A minibinder against a universal stress protein from Sphaerisporangium rubeum

A tryptophan stands out at this site, offering a broad aromatic face from a helix beside an exposed β-strand edge. It belongs to the target, a nucleotide-binding universal stress protein of the UspA family from Sphaerisporangium rubeum, and the binder was a 66-residue minibinder. Nothing was measured: all structures and effects on binding are computational predictions.

Target sequence: MIAVGVDGSDAAEAALLWAAREAYQRGGVLLVLHAWNRHLRPPAPYAPVPGPDDEHRAGMRLLERSVDMVGAGFPGLPVRTVLSGLRPEQALTGVTGADLLVLGSAAQQPGDGRLGAVLLACLRWPPCPVVVVQTPACTSPAGGSSAHGSATRARRRGIRVH

Starting binder sequence: QRRRRRRFRIRIYPRDDRGGERAEEFEVDDGDDAIDLLEEFIEMARQAREFNPDEDLIVVLIIPPQ

A model of the two together, with the target as the first chain:
């Protein structure tokens, strides 16, 4: 079983597809994990704070999109999902039964190489071997703020689906 | 003072997510050293992409002791 953590970022998407390809090549199962309880404070004092039900629903939709993406690229790959109410650090370091834990790089902020707190925790207390997948933030070169939209160019250098 | 311990093994795949055959491997004493090495490698790869834009994916495998 190969486990991957997803959070809706481009780096997590790259990690998802890498993990799916690896599980497919091994004839194994992919576990897609999202920990929805990741916000401690709102981004701004005047911004609405998402409620637990809102975060849970958003997490469900993220997992649905992740499953759809994997199914499109890797037909027949067994995929399981976990939507965890634990904090991301606890959910990921507590994974059991995985041969690999796959995570996207903290380089979601291109150009500084710093690792995020979740990834640092998984590297300090790894439950199994950890794979870090880093990609440049170039999945959407069209420059749009489009919510649908990173599909203006579907080419992924170095990643081959199908 | 350092103790003799089983080490983290860090395997870096230079250009290809197929893994395994051309990976460079390093050993470090603990997870903090593994983090430092990973951050250094990510920065080096970012700089290399400025000169060679074909480098667009980095895969690093971290194998804990045991």
């Amino acid at each position: 079983m190969i486990a991957v953590g997803v959070d809706g970022s481009d780096a997590a998407e790259a990690a998802l597809l890498w993990a799916a390809r690896e599980a497919y090549q091994r004839g194994g199962v992919l576990l897609v994990l999202h920990a929805w309880n990741r916000h401690l404070r709102p981004p701004a004092p005047y911004a609405p704070v998402p409620g637990p039900d809102d975060e849970h629903r958003a997490g469900m939709r993220l997992l649905e999109r992740s499953v759809d993406m994997v199914g499109a690229g890797f037909p027949g790959l067994p995929v399981r999902t976990v939507l965890s109410g634990l904090r991301p650090e606890q959910a990921l370091t507590g994974v059991t039964g995985a041969d690999l834990l796959v995570l996207g790089s903290a380089a979601q902020q291109p150009g500084d190489g710093r690792l995020g707190a979740v990834l640092l925790a998984c590297l300090r207390w790894p439950p199994c071997p950890v794979v870090v997948v880093q990609t440049p933030a170039c999945t959407s070169p069209a420059g749009g703020s489009s919510a649908h939209g990173s599909a203006t160019r579907a080419r992924r250098r170095g990643i081959r689906v199908h | 003072q350092r103790r003799r311990r089983r080490r983290f093994r860090i395997r870096i795949y230079p250009r290809d997510d197929r893994g395994g055959e051309r990976a460079e491997e390093f050993e470090v004493d603990d997870g903090d050293d593994a983090i430092d090495l990973l951050e250094e490698f990510i920065e080096m790869a970012r700089q290399a992409r400025e000169f060679n834009p074909d480098e667009d994916l980095i895969v690093v495998l971290i194998i804990p002791p045991q």

In the starting model, the binder's third strand paired with the target's edge, with backbone hydrogen bonds from Ile58, Val60 and Ile62 to target Gln134, Val132 and Val130, respectively. Binder Val59 rested on the tryptophan, Trp18. The binder's helix laid Ile35 and Leu38 against a largely hydrophobic patch including target Leu115, Leu120 and Leu123, while its Asp32 formed a salt bridge with target Arg124. Each variant was made from the best design so far, called the reference, and compared with it.

1. With valine in place of Gly31 and isoleucine in place of Val59, predicted binding rose. Gly31, in the binder's helix, had only grazed target Leu123, whereas valine settled against both Leu123 and Arg124. On the third strand, isoleucine kept the contact with target Trp18, and the binder shifted somewhat. Both replacements added nonpolar surface beside hydrophobic groups, a plausible source of the gain, though their shares could not be separated. Both were carried forward.

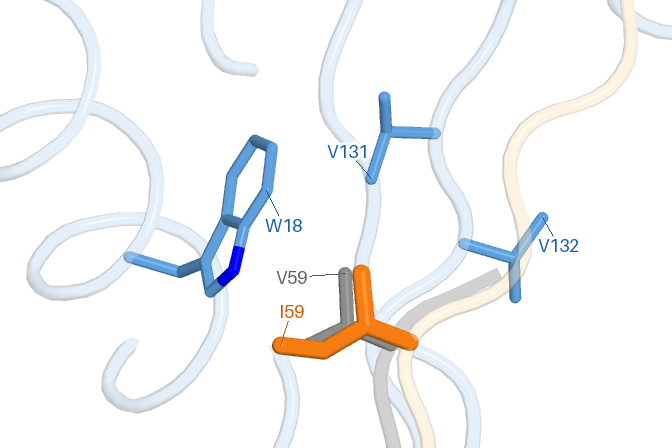
Isoleucine in place of Val59 near target Trp18, Val131 and Val132, with the old binder laid onto the new pose; the old side chain is gray, the new one orange and the target's residues blue. Dashes in these pictures mark polar contacts in a single prediction; the text goes by what most predictions agree on, which may be fewer bonds.

2. Glutamine in place of Ile58 left the predicted affinity essentially unaltered. Although the binder moved, both residues at this third-strand position lay against target Gln134 and made the same backbone hydrogen bond to it. A main-chain bond can survive a change of side chain, which probably explains the tolerance. The reference stayed as it was.

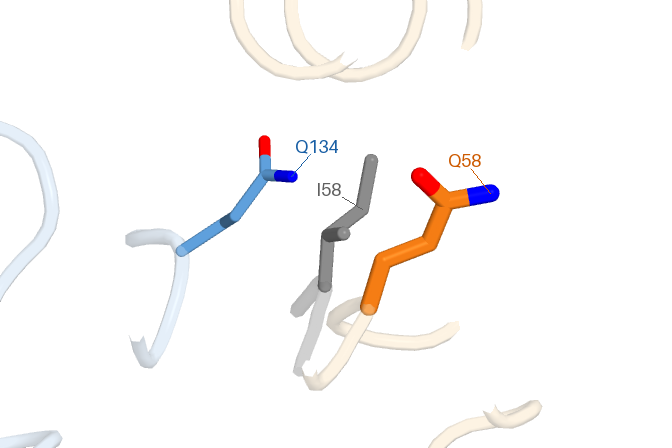
Glutamine in place of Ile58, with target Gln134.

3. With tyrosine in place of both Gln47 and Arg49, and valine in place of Pro64, the binder was predicted to hold the target more loosely than the reference did. Helix position 47 had no stable contact either way. Tyr49 still touched target Pro136 but lacked the arginine's hydrogen bond to the Thr135 backbone. In the loop after the third strand, Pro64 had nestled against target Pro126, Cys128 and Pro129, and valine kept none of this. The binder shifted, also parting its Val31 from target Leu123 and its Leu57 from Thr135. Losing the proline's fit was a plausible but unisolated cause, and the variant was dropped.

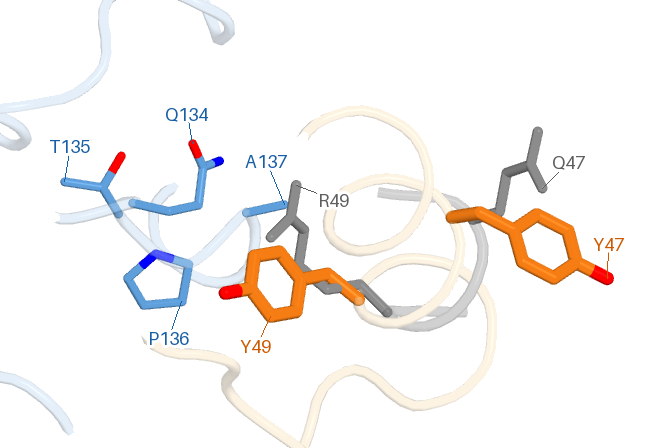
Tyrosine in place of Arg49 and Gln47, with target Gln134, Thr135, Pro136 and Ala137, the old binder laid onto the new pose.

4. Given alanine in place of Asp16, lysine in place of Ile42 and glutamine in place of Ile58, the binder gripped the target better in the prediction. On the helix, Ile42 had simply leaned on target Ala107 and Gln134. Lysine kept those contacts and reached into the adjoining loop, hydrogen bonding to Ser105 and the backbones of Ala106 and Arg114, as suits a long side chain tipped with a donor. Gln58 now added a side-chain hydrogen bond to target Gln134, and Ala16, in a binder loop, brushed target Trp18 and Arg21, where aspartate had made no lasting contact. The binder shifted, and its Ile35 left target Arg124. Since Gln58 alone had been neutral, the gain presumably needed at least one of the other replacements. All three entered the reference.

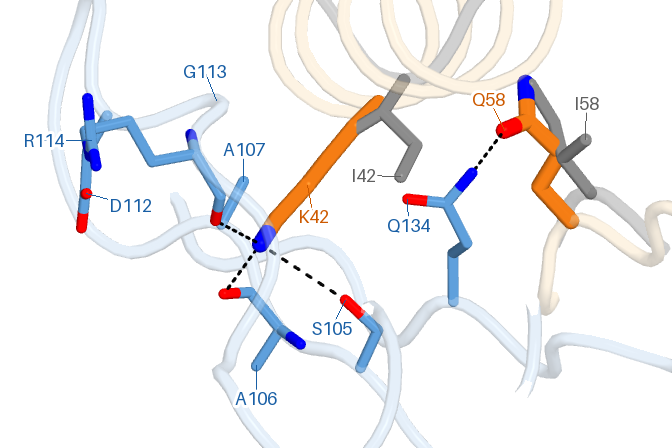
Lysine in place of Ile42 and glutamine in place of Ile58, with target Ser105 to Ala107, Asp112 to Arg114, and Gln134.

5. Glutamine in place of Glu50 amounted to a neutral change in predicted binding. Neither side chain, near the end of the binder's helix, engaged the target consistently, so removing the charge apparently cost and gained little. It was not kept.

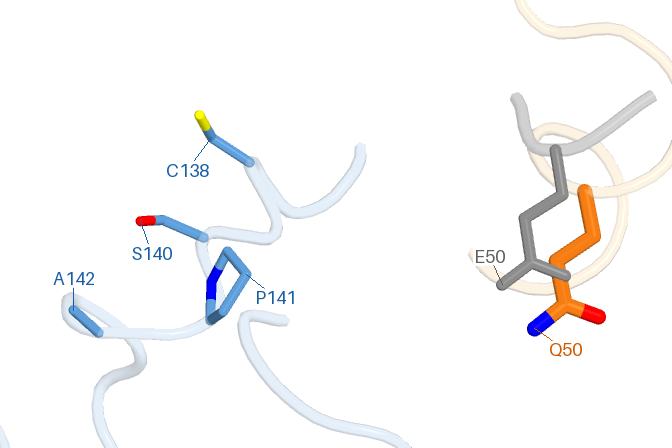
Glutamine in place of Glu50, with target Cys138, Ser140, Pro141 and Ala142.

6. The variant with glutamate in place of Asp32 was predicted to perform on par with the reference. The longer acid preserved the salt bridge from the binder's helix to target Arg124, suggesting that this pairing tolerates either length. Binder Ile35 picked up contacts with target Leu123 and Arg124 without evident benefit, and the aspartate stayed.

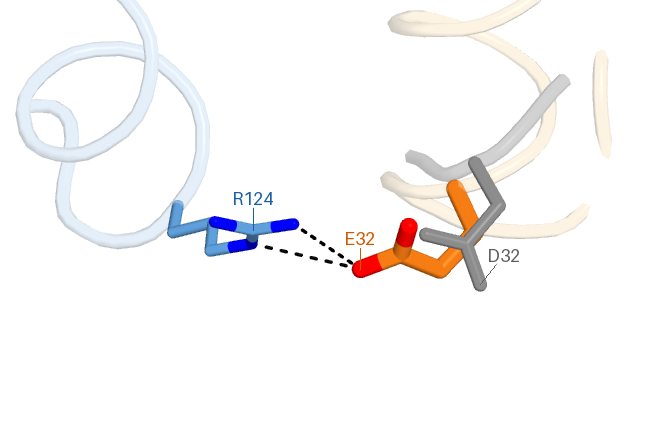
Glutamate in place of Asp32, with target Arg124.

7. With leucine in place of Glu50, computed binding stayed level. Like glutamate, leucine found no steady partner, so its hydrophobic surface had little to offer. Elsewhere, binder Ile62 met target Val132, and binder Arg18 came near the like charge of target Arg26. The reference was unchanged.

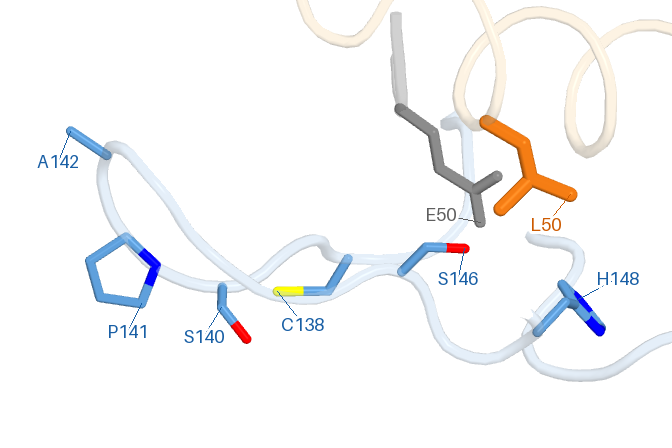
Leucine in place of Glu50, with target Cys138, Ser140 to Ala142, Ser146 and His148.

8. Isoleucine in place of Glu24 together with alanine in place of Phe26 severely compromised the predicted affinity. Neither original residue, both on the binder's second strand, had a stable target contact, and of the new ones only Ala26 did, with Ile159 in the target's tail. The binder shifted, and its helix lost the Asp32 salt bridge and Val31 contact with target Arg124, as well as the contact of Ile35 with target Leu120. New contacts with target Leu123, Val133 and Gln134 did not compensate. Phe26 may have supported the binder's own fold, but the pair was not separated. Both replacements were discarded.

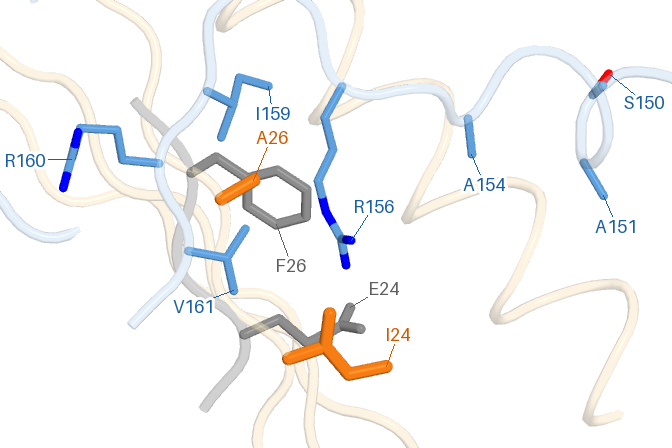
Alanine in place of Phe26 and isoleucine in place of Glu24, with target Ser150, Ala151, Ala154, Arg156 and Ile159 to Val161.

9. With arginine in place of Lys42, the binder was expected to hold on about as tightly as the reference. Arginine kept the hydrogen bonds to the backbones of target Ala106 and Arg114 and traded the one to Ser105 for one to the Gly113 backbone. Binder Arg46 lost touch with target Gln109. The target's loop seemed to accept either long, positively charged donor, and lysine was retained.

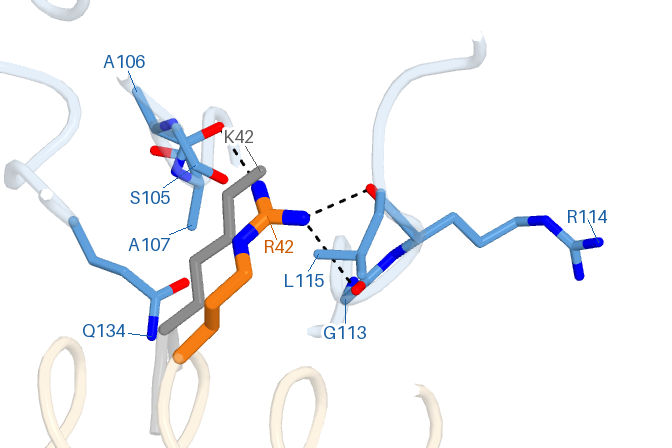
Arginine in place of Lys42, with target Ser105 to Ala107, Gly113 to Leu115, and Gln134.

10. With leucine in place of Phe51, glutamate in place of Val60 and leucine in place of Ile62, the predicted grip was far worse. No reliable placement of the binder emerged, so there were no new contacts to interpret. Phe51, on the helix, had not engaged the target steadily, but Val60 and Ile62 had paired with target Val132 and Val130, and Ile62 had also touched Leu123. Removing two β-branched residues could have weakened the strand, and a charge may have been costly in such nonpolar surroundings. No single replacement could be blamed, and none was kept.

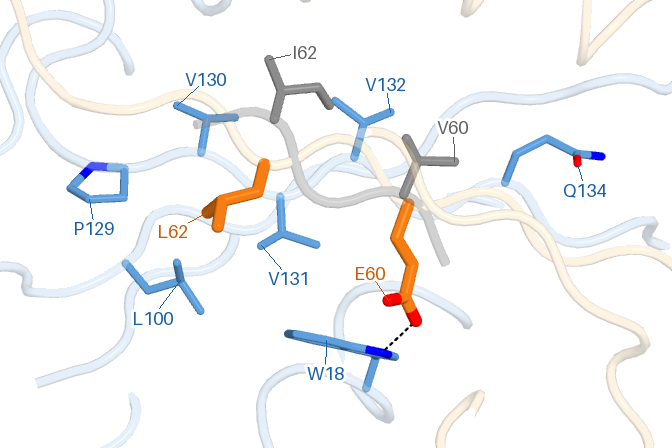
Leucine in place of Ile62 and glutamate in place of Val60, with target Trp18, Leu100, Pro129 to Val132, and Gln134.

11. Methionine in place of Glu50 with valine in place of Phe51 came out as a neutral change in the prediction. The binder shifted, but neither helix position made a persistent target contact before or after. That Phe51 could be spared here pointed toward the strand replacements as the likelier trouble in the preceding variant. The reference stood.

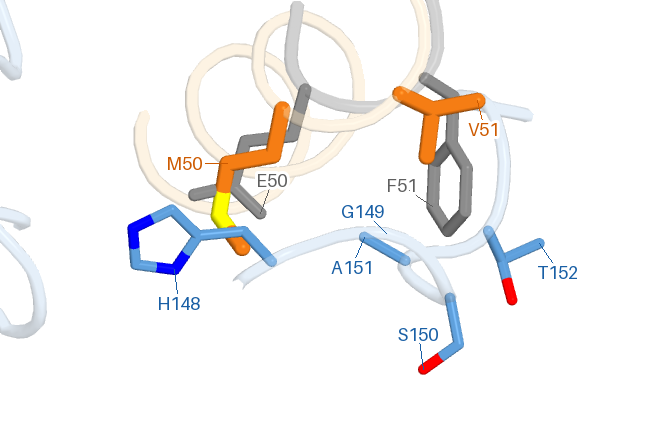
Methionine in place of Glu50 and valine in place of Phe51, with target His148 to Thr152, the old binder laid onto the new pose.

12. The variant with proline in place of Ala16, glutamate in place of Phe26 and glycine in place of Arg49 was predicted to perform far worse than the reference. It could not be placed on the target with confidence. Ala16 had only skimmed target Trp18 and Arg21, Phe26 had no steady partner, and Arg49 had rested on target Pro136. Proline restricts a loop, and glycine both removes a side chain and tends to destabilize a helix. This was also another large loss involving Phe26, consistent with a structural role without proving one. The variant was set aside.

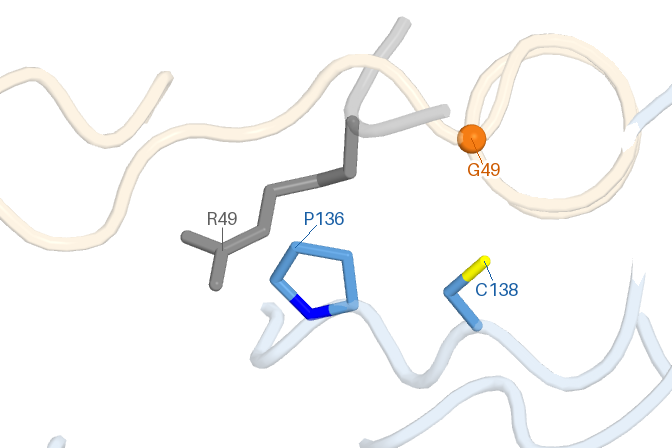
Glycine in place of Arg49, with target Pro136 and Cys138, the variant laid onto the earlier design's pose.

13. With glutamine in place of Glu39 and phenylalanine in place of Ile59, predicted binding dropped. From the helix, Glu39 had lain along target Gly113, Arg114 and Leu115 and hydrogen bonded to the Leu115 backbone; glutamine merely touched Leu115. Phe59 kept the isoleucine's contacts with target Trp18 and Val133 and added Val131. Binder Ile35 gained target Leu123 and Arg124, while binder Leu57 lost target Ala14. The weaker hold on the loop or the bulkier strand residue could each have been responsible, and neither replacement was kept.

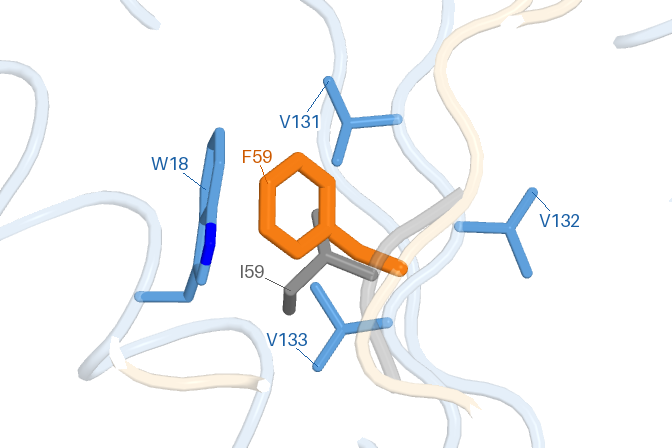
Phenylalanine in place of Ile59, with target Trp18, Val131, Val132 and Val133.

14. Phenylalanine in place of Arg49 improved the predicted affinity. Arginine, late in the binder's helix, had touched target Pro136, and the ring covered both Pro136 and Ala137. Aromatic faces sit well on proline, which probably helped. Tyrosine here had belonged to a weaker variant, but alongside other replacements, including the loss of Pro64. The gain came even though the binder shifted and gave up the hydrogen bonds from its Glu39 to target Leu115 and its Lys42 to target Ser105, so neither bond appeared indispensable. Phe49 joined the reference.

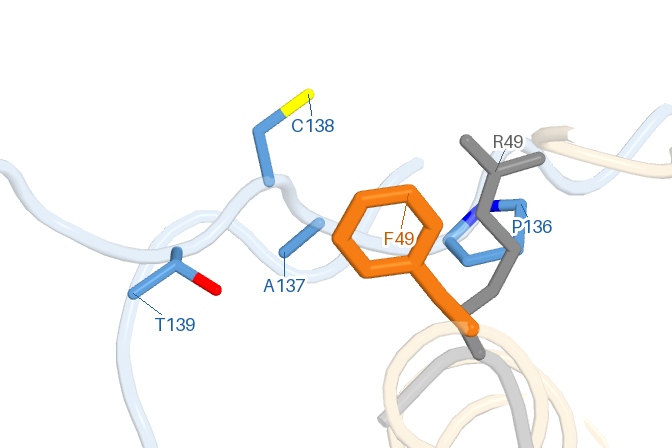
Phenylalanine in place of Arg49, with target Pro136, Ala137, Cys138 and Thr139, the old binder laid onto the new pose.

15. With arginine in place of Asp56, the modelled hold on the target was about as tight as the reference's. Aspartate, in the loop before the third strand, had just grazed target Pro136, and arginine made equally faint contact with Gln134, Thr135 and Pro136. The binder shifted, and its Gln58 lost the side-chain hydrogen bond to target Gln134. Charge seemed to matter little at so peripheral a position, and Asp56 remained.

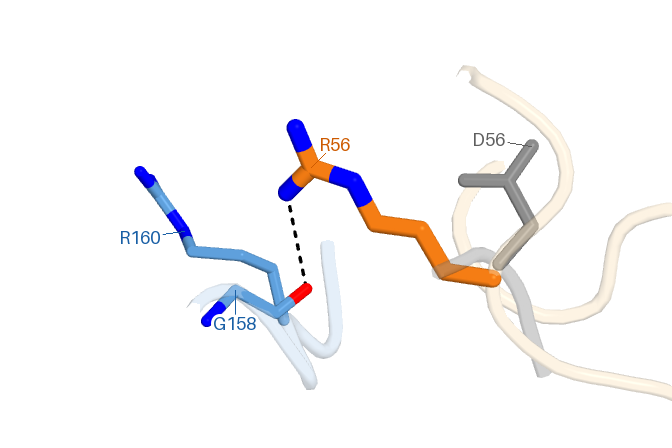
Arginine in place of Asp56, with target Gly158 and Arg160.

16. With lysine in place of Phe41, the binder was predicted to grip the target worse. Both helix residues only skimmed target Gln134, so the direct contact did not explain the loss. The binder moved, regaining the bond from its Glu39 to target Leu115 but losing the contact of Leu57 with target Val133 and the side-chain bond of Gln58 to target Gln134. Perhaps the ring had helped brace the binder's helix against its sheet. Phenylalanine was retained.

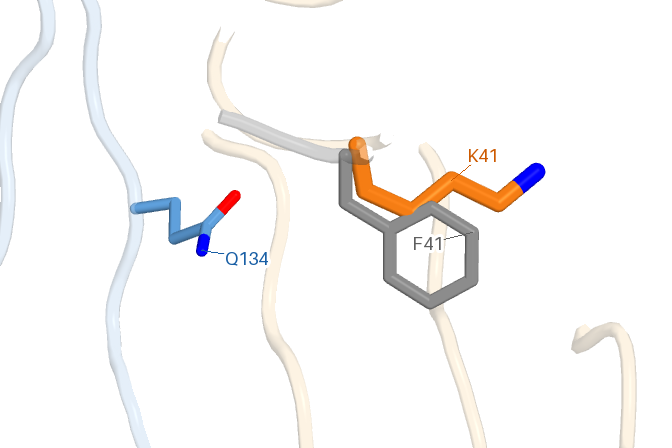
Lysine in place of Phe41, with target Gln134, the old binder laid onto the new pose.

17. Glutamate in place of Leu57 was a predicted improvement. In the loop entering the third strand, leucine had touched only target Val133, whereas glutamate lay along Val133, Gln134 and Thr135. Binder Arg46 also gained target Gln108. The glutamate formed no salt bridge, so the benefit may have come from a broader fit along this partly polar stretch. The replacement was kept.

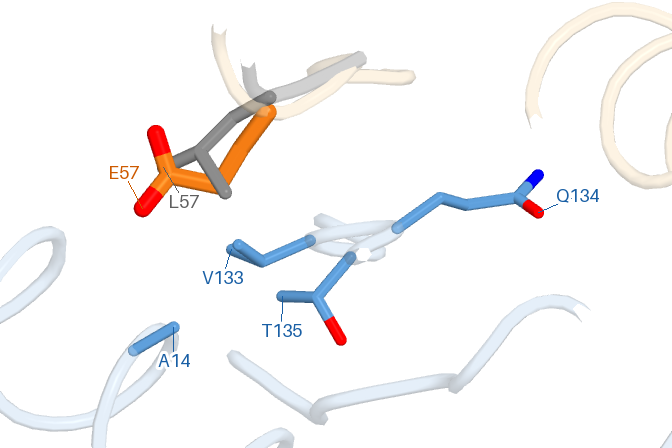
Glutamate in place of Leu57, with target Ala14, Val133, Gln134 and Thr135, the old binder laid onto the new pose.

That last variant was the best design overall, predicted to bind far better than the start and with a confidently modelled interface. Its new residues were Ala16, Val31, Lys42, Phe49, Glu57, Gln58 and Ile59.

Final binder sequence: QRRRRRRFRIRIYPRADRGGERAEEFEVDDVDDAIDLLEEFKEMARQAFEFNPDEDEQIVLIIPPQ

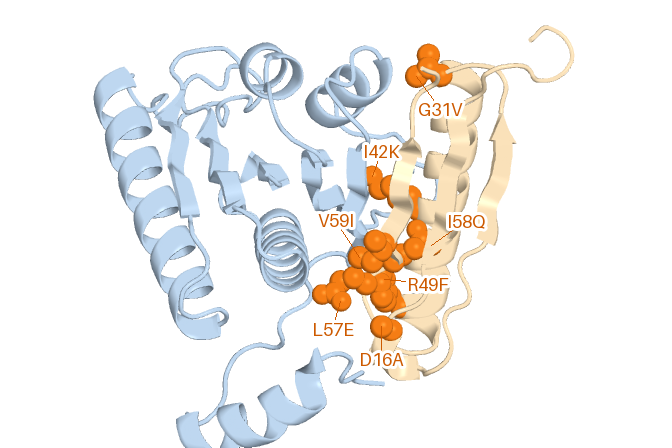
The whole final complex, with the target pale blue, the binder pale orange and the side chains that differ from the start as orange spheres.

For this target, the predictions favored a binder strand paired through positions 58, 60 and 62 with target Gln134, Val132 and Val130. The best designs kept β-branched hydrophobic residues at 59, 60 and 62, with Ile59 on target Trp18, and had Pro64 against target Pro126, Cys128 and Pro129. Glutamine or isoleucine served at 58, and glutamate was preferred to leucine at 57.

Along the binder's helix, the predictions favored aliphatic residues at 31, 35 and 38 for target Leu123, Leu120 and Leu115, and either acid at 32 for target Arg124. They also favored keeping Glu39 beside target Arg114 and Leu115, lysine or arginine at 42 to donate hydrogen bonds to the target's loop backbone, and phenylalanine at 49 over target Pro136. Positions 50, 51 and 56 offered little with the replacements tried. The models argued against lysine at 41 and, less certainly because these came in combinations, against removing Phe26 or Pro64, placing a charge at 60, using glycine at 49, or pairing Gln39 with Phe59.